The binder covers a patch of short strands and connecting loops, where glycines and prolines lie among aromatic side chains and a few charged ones. This surface belongs to a Tachylectin 2 domain-containing protein from Kitasatospora aureofaciens.

Target sequence: MRGARDRGRVALYTGAGDGWTQVRGATDRVFTSRTTLYATDLTTGDIEQYDRGRGTWTRIGGPGATFAATDDHLYGVSPDHSGVFEYTGANGAWTEIGGPVAP

Starting antibody Fv: VH: QVQLVQSGAEVKKPGASVKVSCKVSGYTFTPRTMHWVRQAPGKGLEWMGGFYSGYGPPIYAQKFQGRVTMTEDTSTDTAYMELSSLRSEDTAVYYCATDRSYFSLGAGFDPWGQGTLVTVSS VL: QSVVTQPPSVSAAPGQKVTISCSGSSSNIGRYNVSWYQQLPGTAPKLLIYDSNKRPSGIPDRFSGSKSGTSATLGITGLQTGDEADYYCGTADYSFREEVFGGGTKLTVL

The predicted pose of the binder on its target:
Amino acid sequence: MRGARDRGRVALYTGAGDGWTQVRGATDRVFTSRTTLYATDLTTGDIEQYDRGRGTWTRIGGPGATFAATDDHLYGVSPDHSGVFEYTGANGAWTEIGGPVAP
Amino acid sequence: QVQLVQSGAEVKKPGASVKVSCKVSGYTFTPRTMHWVRQAPGKGLEWMGGFYSGYGPPIYAQKFQGRVTMTEDTSTDTAYMELSSLRSEDTAVYYCATDRSYFSLGAGFDPWGQGTLVTVSS
Amino acid sequence: QSVVTQPPSVSAAPGQKVTISCSGSSSNIGRYNVSWYQQLPGTAPKLLIYDSNKRPSGIPDRFSGSKSGTSATLGITGLQTGDEADYYCGTADYSFREEVFGGGTKLTVL
């Protein structure tokens, strides 16, 4: 999925010419995976996931110290650095996969 | 086992404030998600606020915004909830509870404190 | 206005099965997992079900949970007189950015 952040907004490429469709405002960070798009909210810091079929965003977790997406997975570090978590892919549910990390 | 132990019952006049404490003990305490839930006599559970994913600023239920303050003291492993401008309808048992996960939404609360009865009467 | 709703009461005989419903919307149960709590008289709530269908250690398997669409269900089989309590569902709500509880269901074992 090809997206870009510009001036706190997020857009997806339509696949044709200069075509871009804005899908979100008020974004701090954007993360792309093979099939989906994630963003952190500029005000709350919440991590959200784009549902392309519905054209909506769903909050999937609260703020983290950092997030990272791979082709198929999303990871987050808790704000206190006490654990590393992997998003299960559904229902705002996360699994701890590692313990404390250095700040 | 993690345990949550709350301060004792309080009786207050309308217009006063109350500060309820919740001490975490058992396992090594790391400030995690802490939530406050109240229950008026004969009524259901009402979420007041908490920390959704660790050290971020507290999130307060809209109903209590402006009257509630939630804080933590990690040096004593103690959380606090302060409710100001008390009214008779604030008479309730106030519980602290922990979230099962740092990031998960709707993950469930376990364990709970024993509850603190706050009575507001004139 | 919120939120999630539960029947105010249910009853069944010892040894029987009962279900307790929790009805919500796309802003809560339709997006997030559901938890269930048992509250015995004079005590704090106790977690029975988390992640919609999982039991904490120590909760017997006669307690079960499920969700479908915007509704969730707690099932209790082999009812015992000690199961007489209030039961609450809980979840997150996207629109309000809050945790929410159902209004509670009183279970009477007759």

Every structure and outcome here is computed, and none rests on a binding measurement. Numbering runs sequentially along each chain rather than by an antibody scheme. Binder residues are marked heavy or light, and unmarked residues are the target's. Each variant is made from the template, the best design so far.

## Variant 1

Does heavy S104R with light R31K/Y94A tend to improve or spoil binding?

Prediction: It tends to improve it. Heavy Ser104 hydrogen-bonds to the Trp94 backbone, whereas arginine only grazes Gly92 and Trp94. Light Lys31 gives up arginine's hydrogen bond to Thr58, and light Ala94 loses tyrosine's packing against Thr58 and Arg59. These losses do not explain the gain. All three substitutions enter the template.

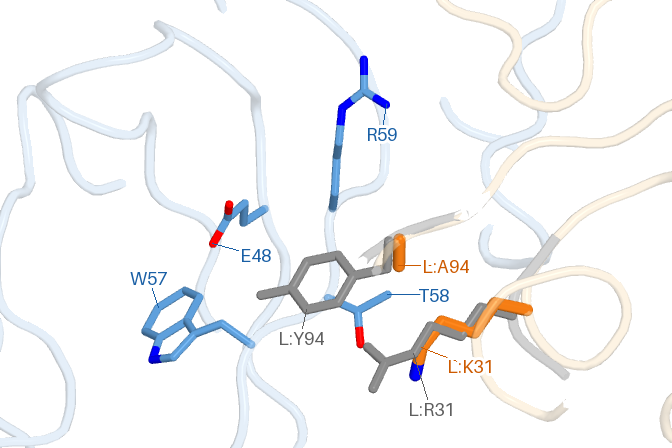
Light R31K/Y94A beside Thr58 and Arg59, with old side chains gray, new ones orange and target residues blue. In every panel, a dashed line is a polar contact in that particular model; the text counts only contacts that most of the models share.

## Variant 2

Is heavy Y102A/L105I an upgrade over the template?

Prediction: No, it is a downgrade. Heavy Tyr102 hydrogen-bonds to the Pro63 backbone and rests against Pro63, Ser78, Pro79 and Phe85; alanine reaches only Ser78. Heavy Ile105 keeps leucine's contacts, so the missing ring is the likelier cause. Elsewhere, heavy Arg32 lets go of Ser82 and Phe85, while heavy Phe103 gains a backbone hydrogen bond to Gly62 and heavy Arg104 meets Trp94. The template stays.

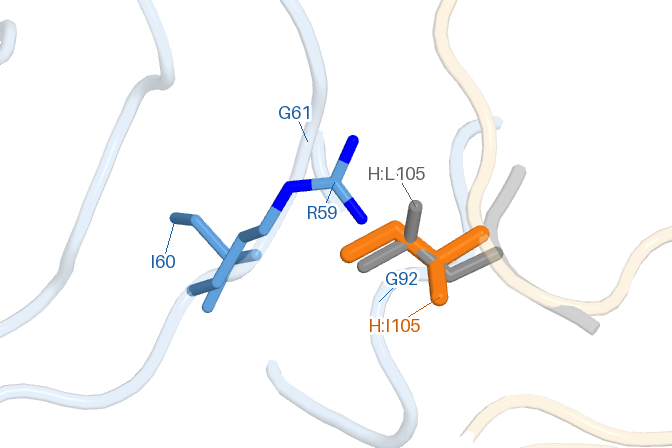
Heavy L105I beside Arg59, Ile60, Gly61 and Gly92.

## Variant 3

Will the target be bound less tightly after heavy Y55F/R104S/L105G?

Prediction: Yes, far less tightly. In the template, heavy Tyr55 hydrogen-bonds to the Thr44 backbone, and heavy Leu105 lies along Arg59, Ile60 and Gly61. The variant has no reliable pose, so any explanation is inference: phenylalanine lacks the hydroxyl, and glycine removes the packing side chain and may loosen the loop. Heavy Ser104 simply restores the starting residue.

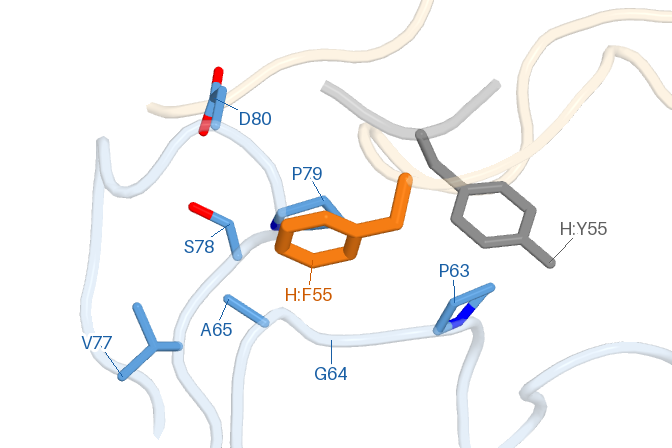
Heavy Y55F overlaid on the template's pose, near Pro63 and Pro79.

## Variant 4

Does heavy G54L/Y55V with light R97E represent an improvement in binding?

Prediction: No, a large regression. Light Arg97 forms a salt bridge with Asp46, which glutamate would be expected to repel, despite the positive Arg59 nearby. Heavy Val55 lacks the ring that covers Pro63 and Pro79, and heavy Leu54 adds bulk near Pro79 and Asp80. Any of these could explain why no convincing complex emerges.

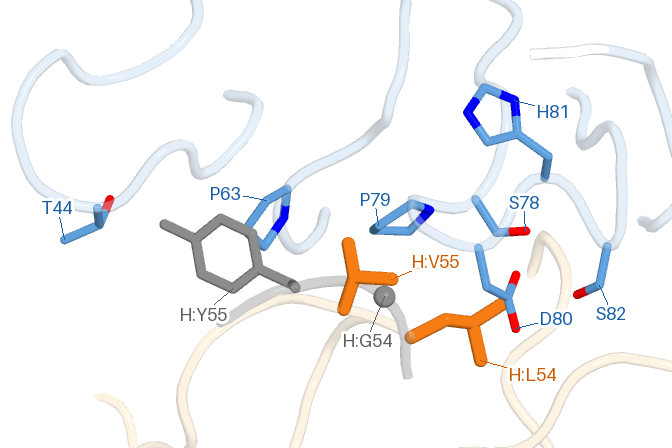
Heavy G54L/Y55V overlaid on the template's pose, near Pro63, Pro79 and Asp80.

## Variant 5

Is heavy Y102F/L105Q a stronger binder than the template?

Prediction: No, far weaker. Heavy Phe102 keeps the ring but lacks the hydroxyl that presumably bonds to the Pro63 backbone. Heavy Gln105 puts a polar amide where leucine lies against the strand from Arg59 to Gly61. Either change may be costly, but the variant's placement is too uncertain to tell.

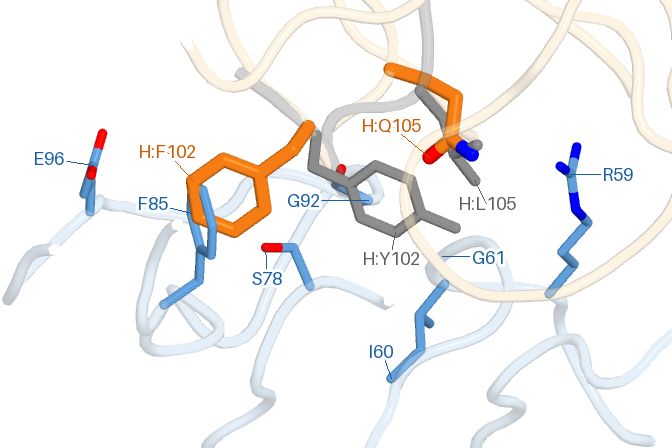
Heavy Y102F/L105Q overlaid on the template's pose, near Ile60, Ser78 and Phe85.

## Variant 6

True or false: heavy G54H/F103I would outperform the template in binding.

Prediction: False, it would underperform badly. Heavy Phe103 nestles among Gly62, Gly64, Phe67, Gly76, Val77, Ser78, Phe85 and Trp94. A pocket of glycine backbone and aromatic rings plausibly suits a flat ring better than branched isoleucine. No dependable pose results, and the added bulk of heavy His54 may share the blame.

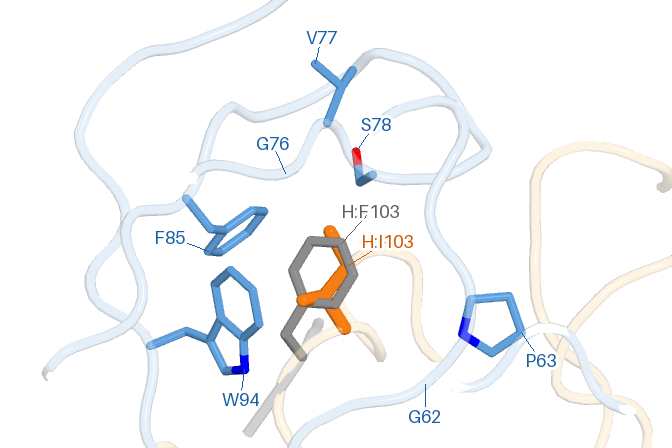
Heavy F103I among Gly62, Val77, Phe85 and Trp94.

## Variant 7

Does heavy R104V with light R97Y tend to improve or spoil binding?

Prediction: It tends to spoil it severely. Heavy Arg104 only brushes the target, while light Arg97 leans on Thr44 and Arg59 and pairs with Asp46. Uncharged tyrosine cannot keep that salt bridge, a plausible reason why the binder finds no settled position. Valine could also alter the shape of heavy CDR3.

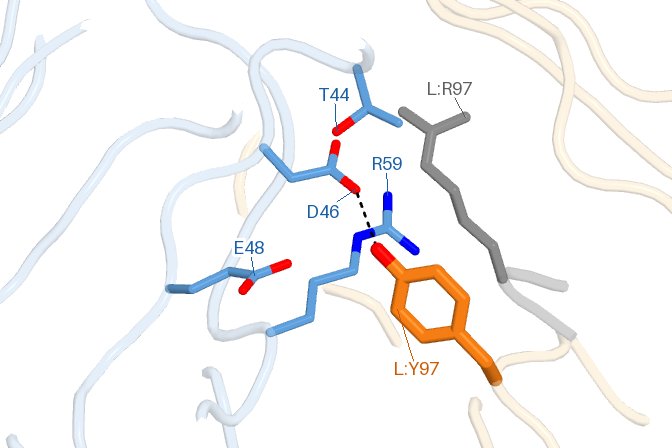
Light R97Y beside Thr44, Asp46 and Arg59.

## Variant 8

Is heavy S53T/F103Y/R104V an upgrade over the template?

Prediction: No, it is a steep downgrade. Heavy Ser53 and heavy Arg104 make only glancing contact, so suspicion falls on heavy Phe103, whose pocket may have no room or partner for an added hydroxyl. The docking is unresolved, however, and heavy R104V also appears in variant 7, so it cannot be cleared.

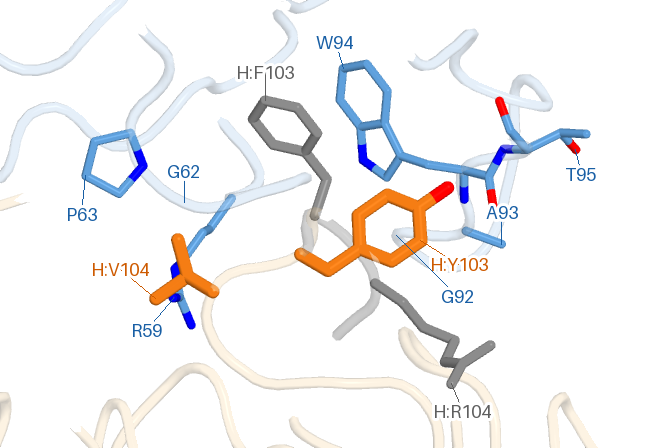
Heavy F103Y/R104V overlaid on the template's pose, near Gly62, Gly92 and Trp94.

## Variant 9

Will the target be bound less tightly after heavy R32L/S101A/F103G?

Prediction: Yes, much less tightly. In the template, heavy Arg32 hydrogen-bonds to Ser82 and forms a salt bridge with Glu96, which a leucine side chain cannot do. Heavy Gly103 would leave the aromatic pocket empty, probably a greater loss than heavy Ser101's faint contact with Phe85 and Trp94. No trustworthy pose is available to confirm this.

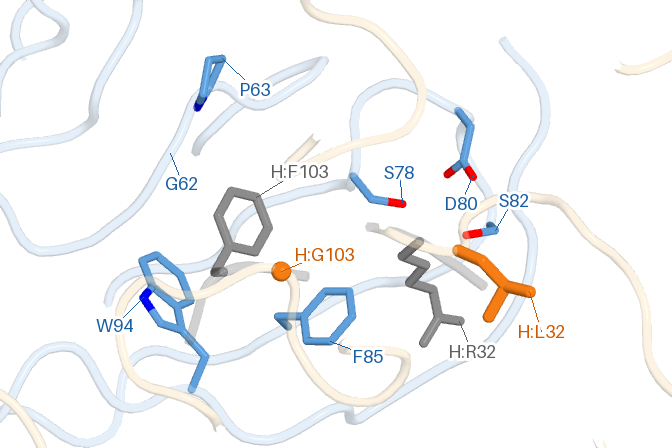
Heavy R32L/F103G overlaid on the template's pose, near Ser82, Phe85 and Trp94.

## Variant 10

Does heavy G54N/F103L with light K31L represent an improvement in binding?

Prediction: No, a major regression. Heavy Gly54 and light Lys31 scarcely reach the target, whereas heavy Phe103 is deeply engaged. Leucine keeps that position hydrophobic, yet no clear binding mode remains. This suggests that the ring's shape matters, although the substitution is not tested alone.

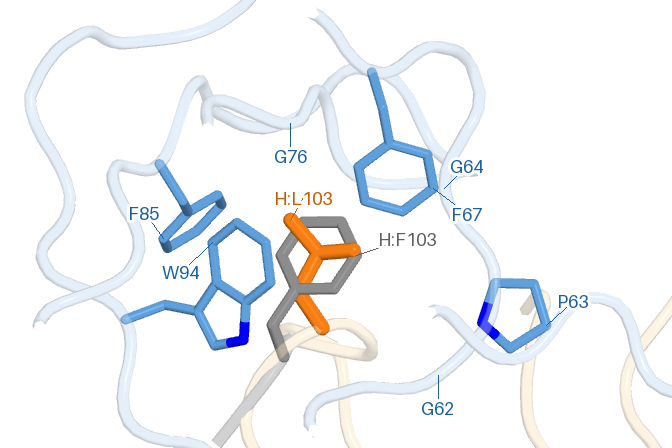
Heavy F103L among Phe67, Phe85 and Trp94.

## Variant 11

Is heavy R32D/G54L with light R97E a stronger binder than the template?

Prediction: No, much weaker. Both arginines pair with acids in the template, heavy Arg32 with Glu96 and light Arg97 with Asp46. Reversing their charges probably turns attraction into repulsion, and heavy Leu54 may crowd Pro79. The variant cannot be placed with confidence.

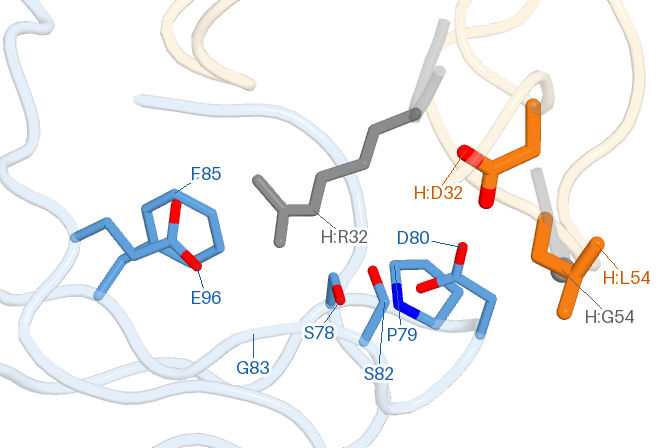
Heavy R32D/G54L overlaid on the template's pose, near Pro79, Ser82 and Glu96.

## Variant 12

True or false: light K31R/Y32F would outperform the template in binding.

Prediction: False, it would fall far short. Light Tyr32 hydrogen-bonds to the Arg59 backbone, presumably through the hydroxyl that phenylalanine lacks. Light Arg31 is already accommodated in the starting design, where it bonds to Thr58. The missing hydroxyl is therefore the likelier reason that this variant has no well-defined pose.

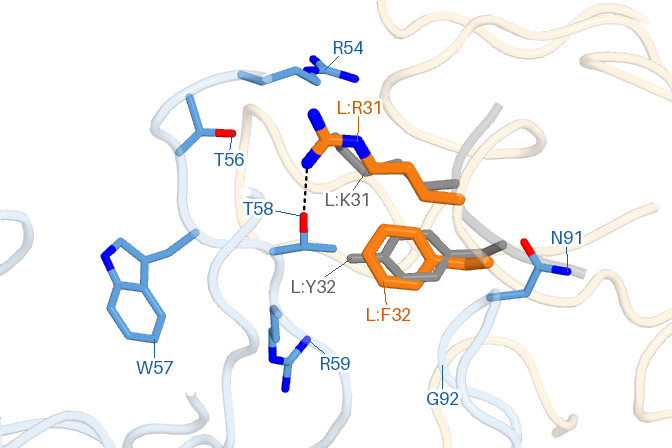
Light K31R/Y32F beside Thr58, Arg59 and Asn91.

## Variant 13

Does heavy R32K/G54D tend to improve or spoil binding?

Prediction: It tends to spoil it greatly. Heavy Lys32 keeps the charge but lacks arginine's flat, branched hydrogen-bonding group near Ser82 and Phe85. Heavy Asp54 brings a negative charge toward Asp80 and gives up glycine's backbone freedom. With the complex poorly defined, both remain possible causes.

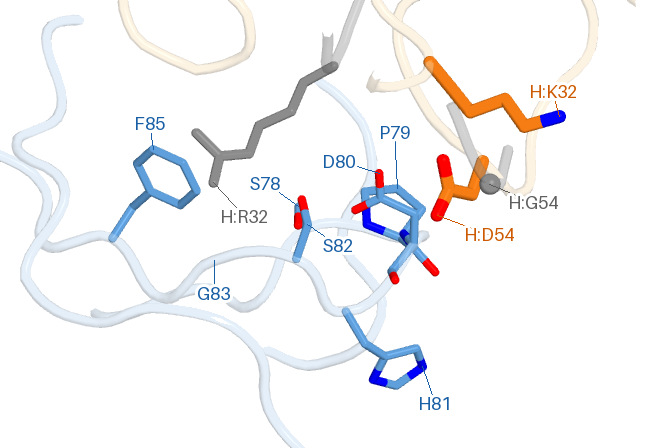
Heavy R32K/G54D overlaid on the template's pose, near Asp80, Ser82 and Phe85.

## Variant 14

Is heavy Y55D with light Y32E/R97F an upgrade over the template?

Prediction: No, it is a severe downgrade. The substitutions remove heavy Tyr55 from Pro63 and Pro79, light Tyr32 from the Arg59 backbone, and light Arg97 from Asp46. Two new acids are probably poor stand-ins for tyrosine rings, and phenylalanine cannot form a salt bridge. No credible arrangement on the target emerges.

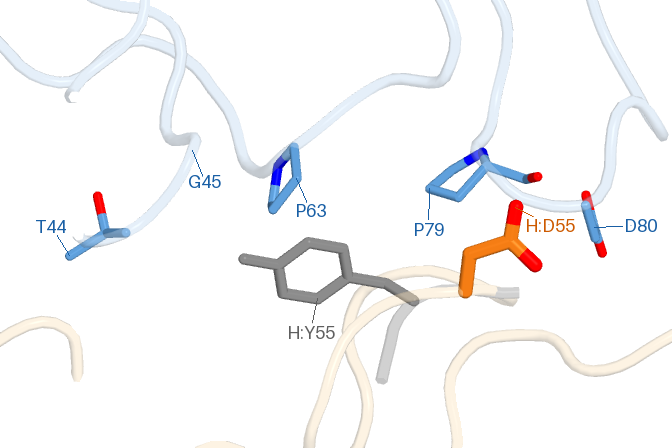
Heavy Y55D overlaid on the template's pose, near Thr44, Pro63 and Pro79.

## Variant 15

Will the target be bound less tightly after heavy S101N/L105I?

Prediction: No, more tightly. Where heavy Ser101 only skims Phe85 and Trp94, the longer asparagine sits against both and hydrogen-bonds to the Trp94 backbone. Heavy Ile105 still lies along Arg59, Ile60 and Gly61, keeping the backbone hydrogen bond to Gly92 but not the packing there. Heavy Pro31 now meets Ser82, while heavy Arg32 releases Ser82 and Phe85. The contacts point to asparagine as the source of the gain, though no variant isolates it. Both substitutions enter the template.

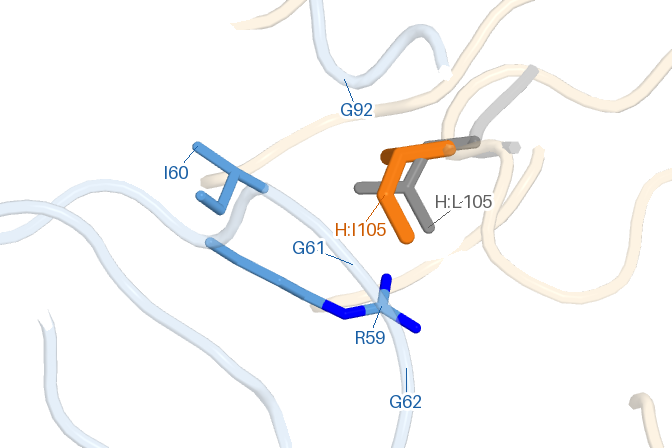
Heavy L105I beside Arg59, Ile60, Gly61 and Gly92.

## Variant 16

Does heavy G54K/Y102R with light D51Y represent an improvement in binding?

Prediction: No, a sharp regression. Heavy Tyr102 bonds to the Pro63 backbone and covers Ser78, Pro79 and Phe85, a fit that flexible, charged arginine is unlikely to reproduce. Heavy Gly54 and light Asp51 make only marginal contact, but larger residues there may also help explain the uncertain docking.

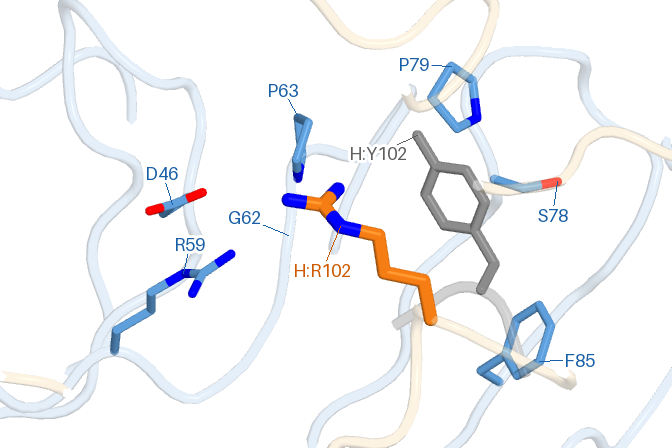
Heavy Y102R overlaid on the template's pose, near Pro63, Pro79 and Phe85.

## Variant 17

Is heavy I59A/N101Y/I105V a stronger binder than the template?

Prediction: No, weaker. Heavy Tyr101 makes no lasting contact, perhaps being too large for asparagine's place on Phe85 and Trp94. Heavy Val105 keeps its backbone bond to Gly92 and packs there, but no longer reaches Gly61, and heavy Ala59 loses a faint touch on Arg59. Neighbors shift too: heavy Tyr102 trades its hydrogen bond to Pro63 for one to Asp80, and heavy Phe103 swaps packing against Gly62 for a backbone bond.

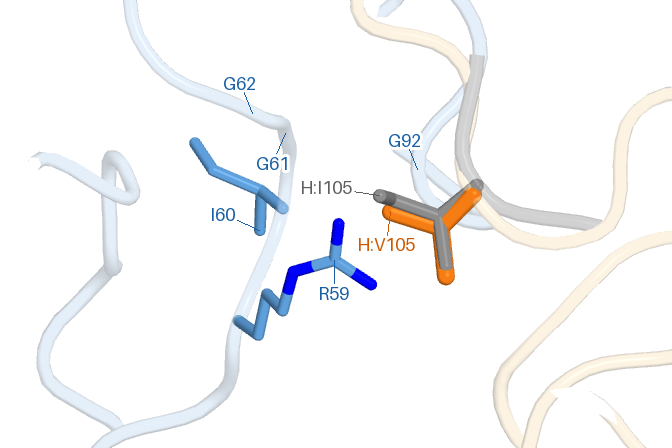
Heavy I105V beside Arg59, Ile60, Gly61 and Gly92.

## Variant 18

True or false: light K31S/Y32N/N33H would outperform the template in binding.

Prediction: False, it would underperform by a wide margin. Light Lys31 and light Asn33 only graze the area around Asn91, while light Tyr32 bonds to the Arg59 backbone. Asparagine is probably too short to span that gap. This agrees with variant 12, although neither yields a pose firm enough to check.

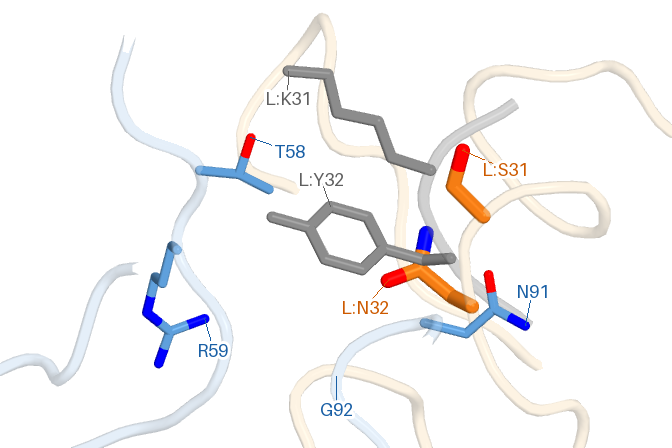
Light K31S/Y32N beside Thr58, Arg59, Asn91 and Gly92.

## What this target wants

Variant 15 is the best design, carrying heavy S101N/S104R/L105I and light R31K/Y94A. It is predicted to bind far better than the start, with moderate confidence in its modelled interface.

Final sequence: VH: QVQLVQSGAEVKKPGASVKVSCKVSGYTFTPRTMHWVRQAPGKGLEWMGGFYSGYGPPIYAQKFQGRVTMTEDTSTDTAYMELSSLRSEDTAVYYCATDRNYFRIGAGFDPWGQGTLVTVSS VL: QSVVTQPPSVSAAPGQKVTISCSGSSSNIGKYNVSWYQQLPGTAPKLLIYDSNKRPSGIPDRFSGSKSGTSATLGITGLQTGDEADYYCGTADASFREEVFGGGTKLTVL

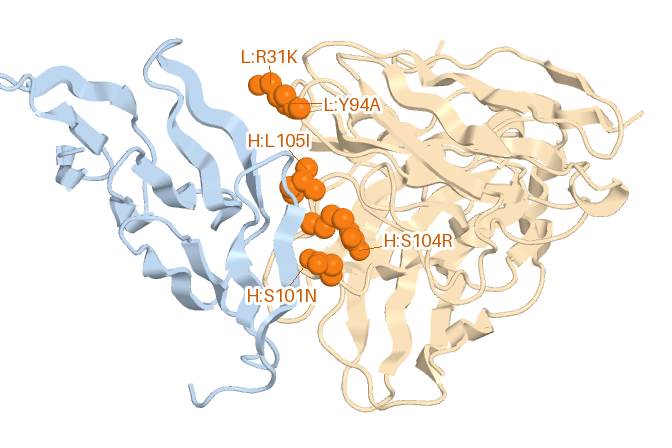
The final complex, with the target pale blue, the binder pale orange and side chains that differ from the start as orange spheres.

The predictions favor an interface centered on heavy CDR3, though each preference is inferred from substitutions made in groups. Heavy Phe103 supplies a plain aromatic ring for the pocket lined by Phe67, Phe85 and Trp94, and heavy Tyr102 combines ring packing with a hydrogen bond to Pro63. Heavy Asn101 offers a compact amide near Trp94, and heavy position 105 suits isoleucine or leucine along the strand from Arg59 to Gly61.

Around this core, the favored design keeps heavy Tyr55 on Pro63 and Pro79, heavy Tyr52 and light Tyr32 hydrogen-bonded to Arg59, and light Arg97 paired with Asp46. The original contacts of heavy Ser104, light Arg31 and light Tyr94 appear dispensable.

The predictions disfavor replacing heavy Phe103, stripping rings or hydroxyls from the tyrosines at heavy 55, heavy 102 and light 32, and removing the positive charge facing Asp46. Every variant that replaces heavy Gly54 or heavy Arg32 also fares far worse, always alongside other changes, so both are best kept.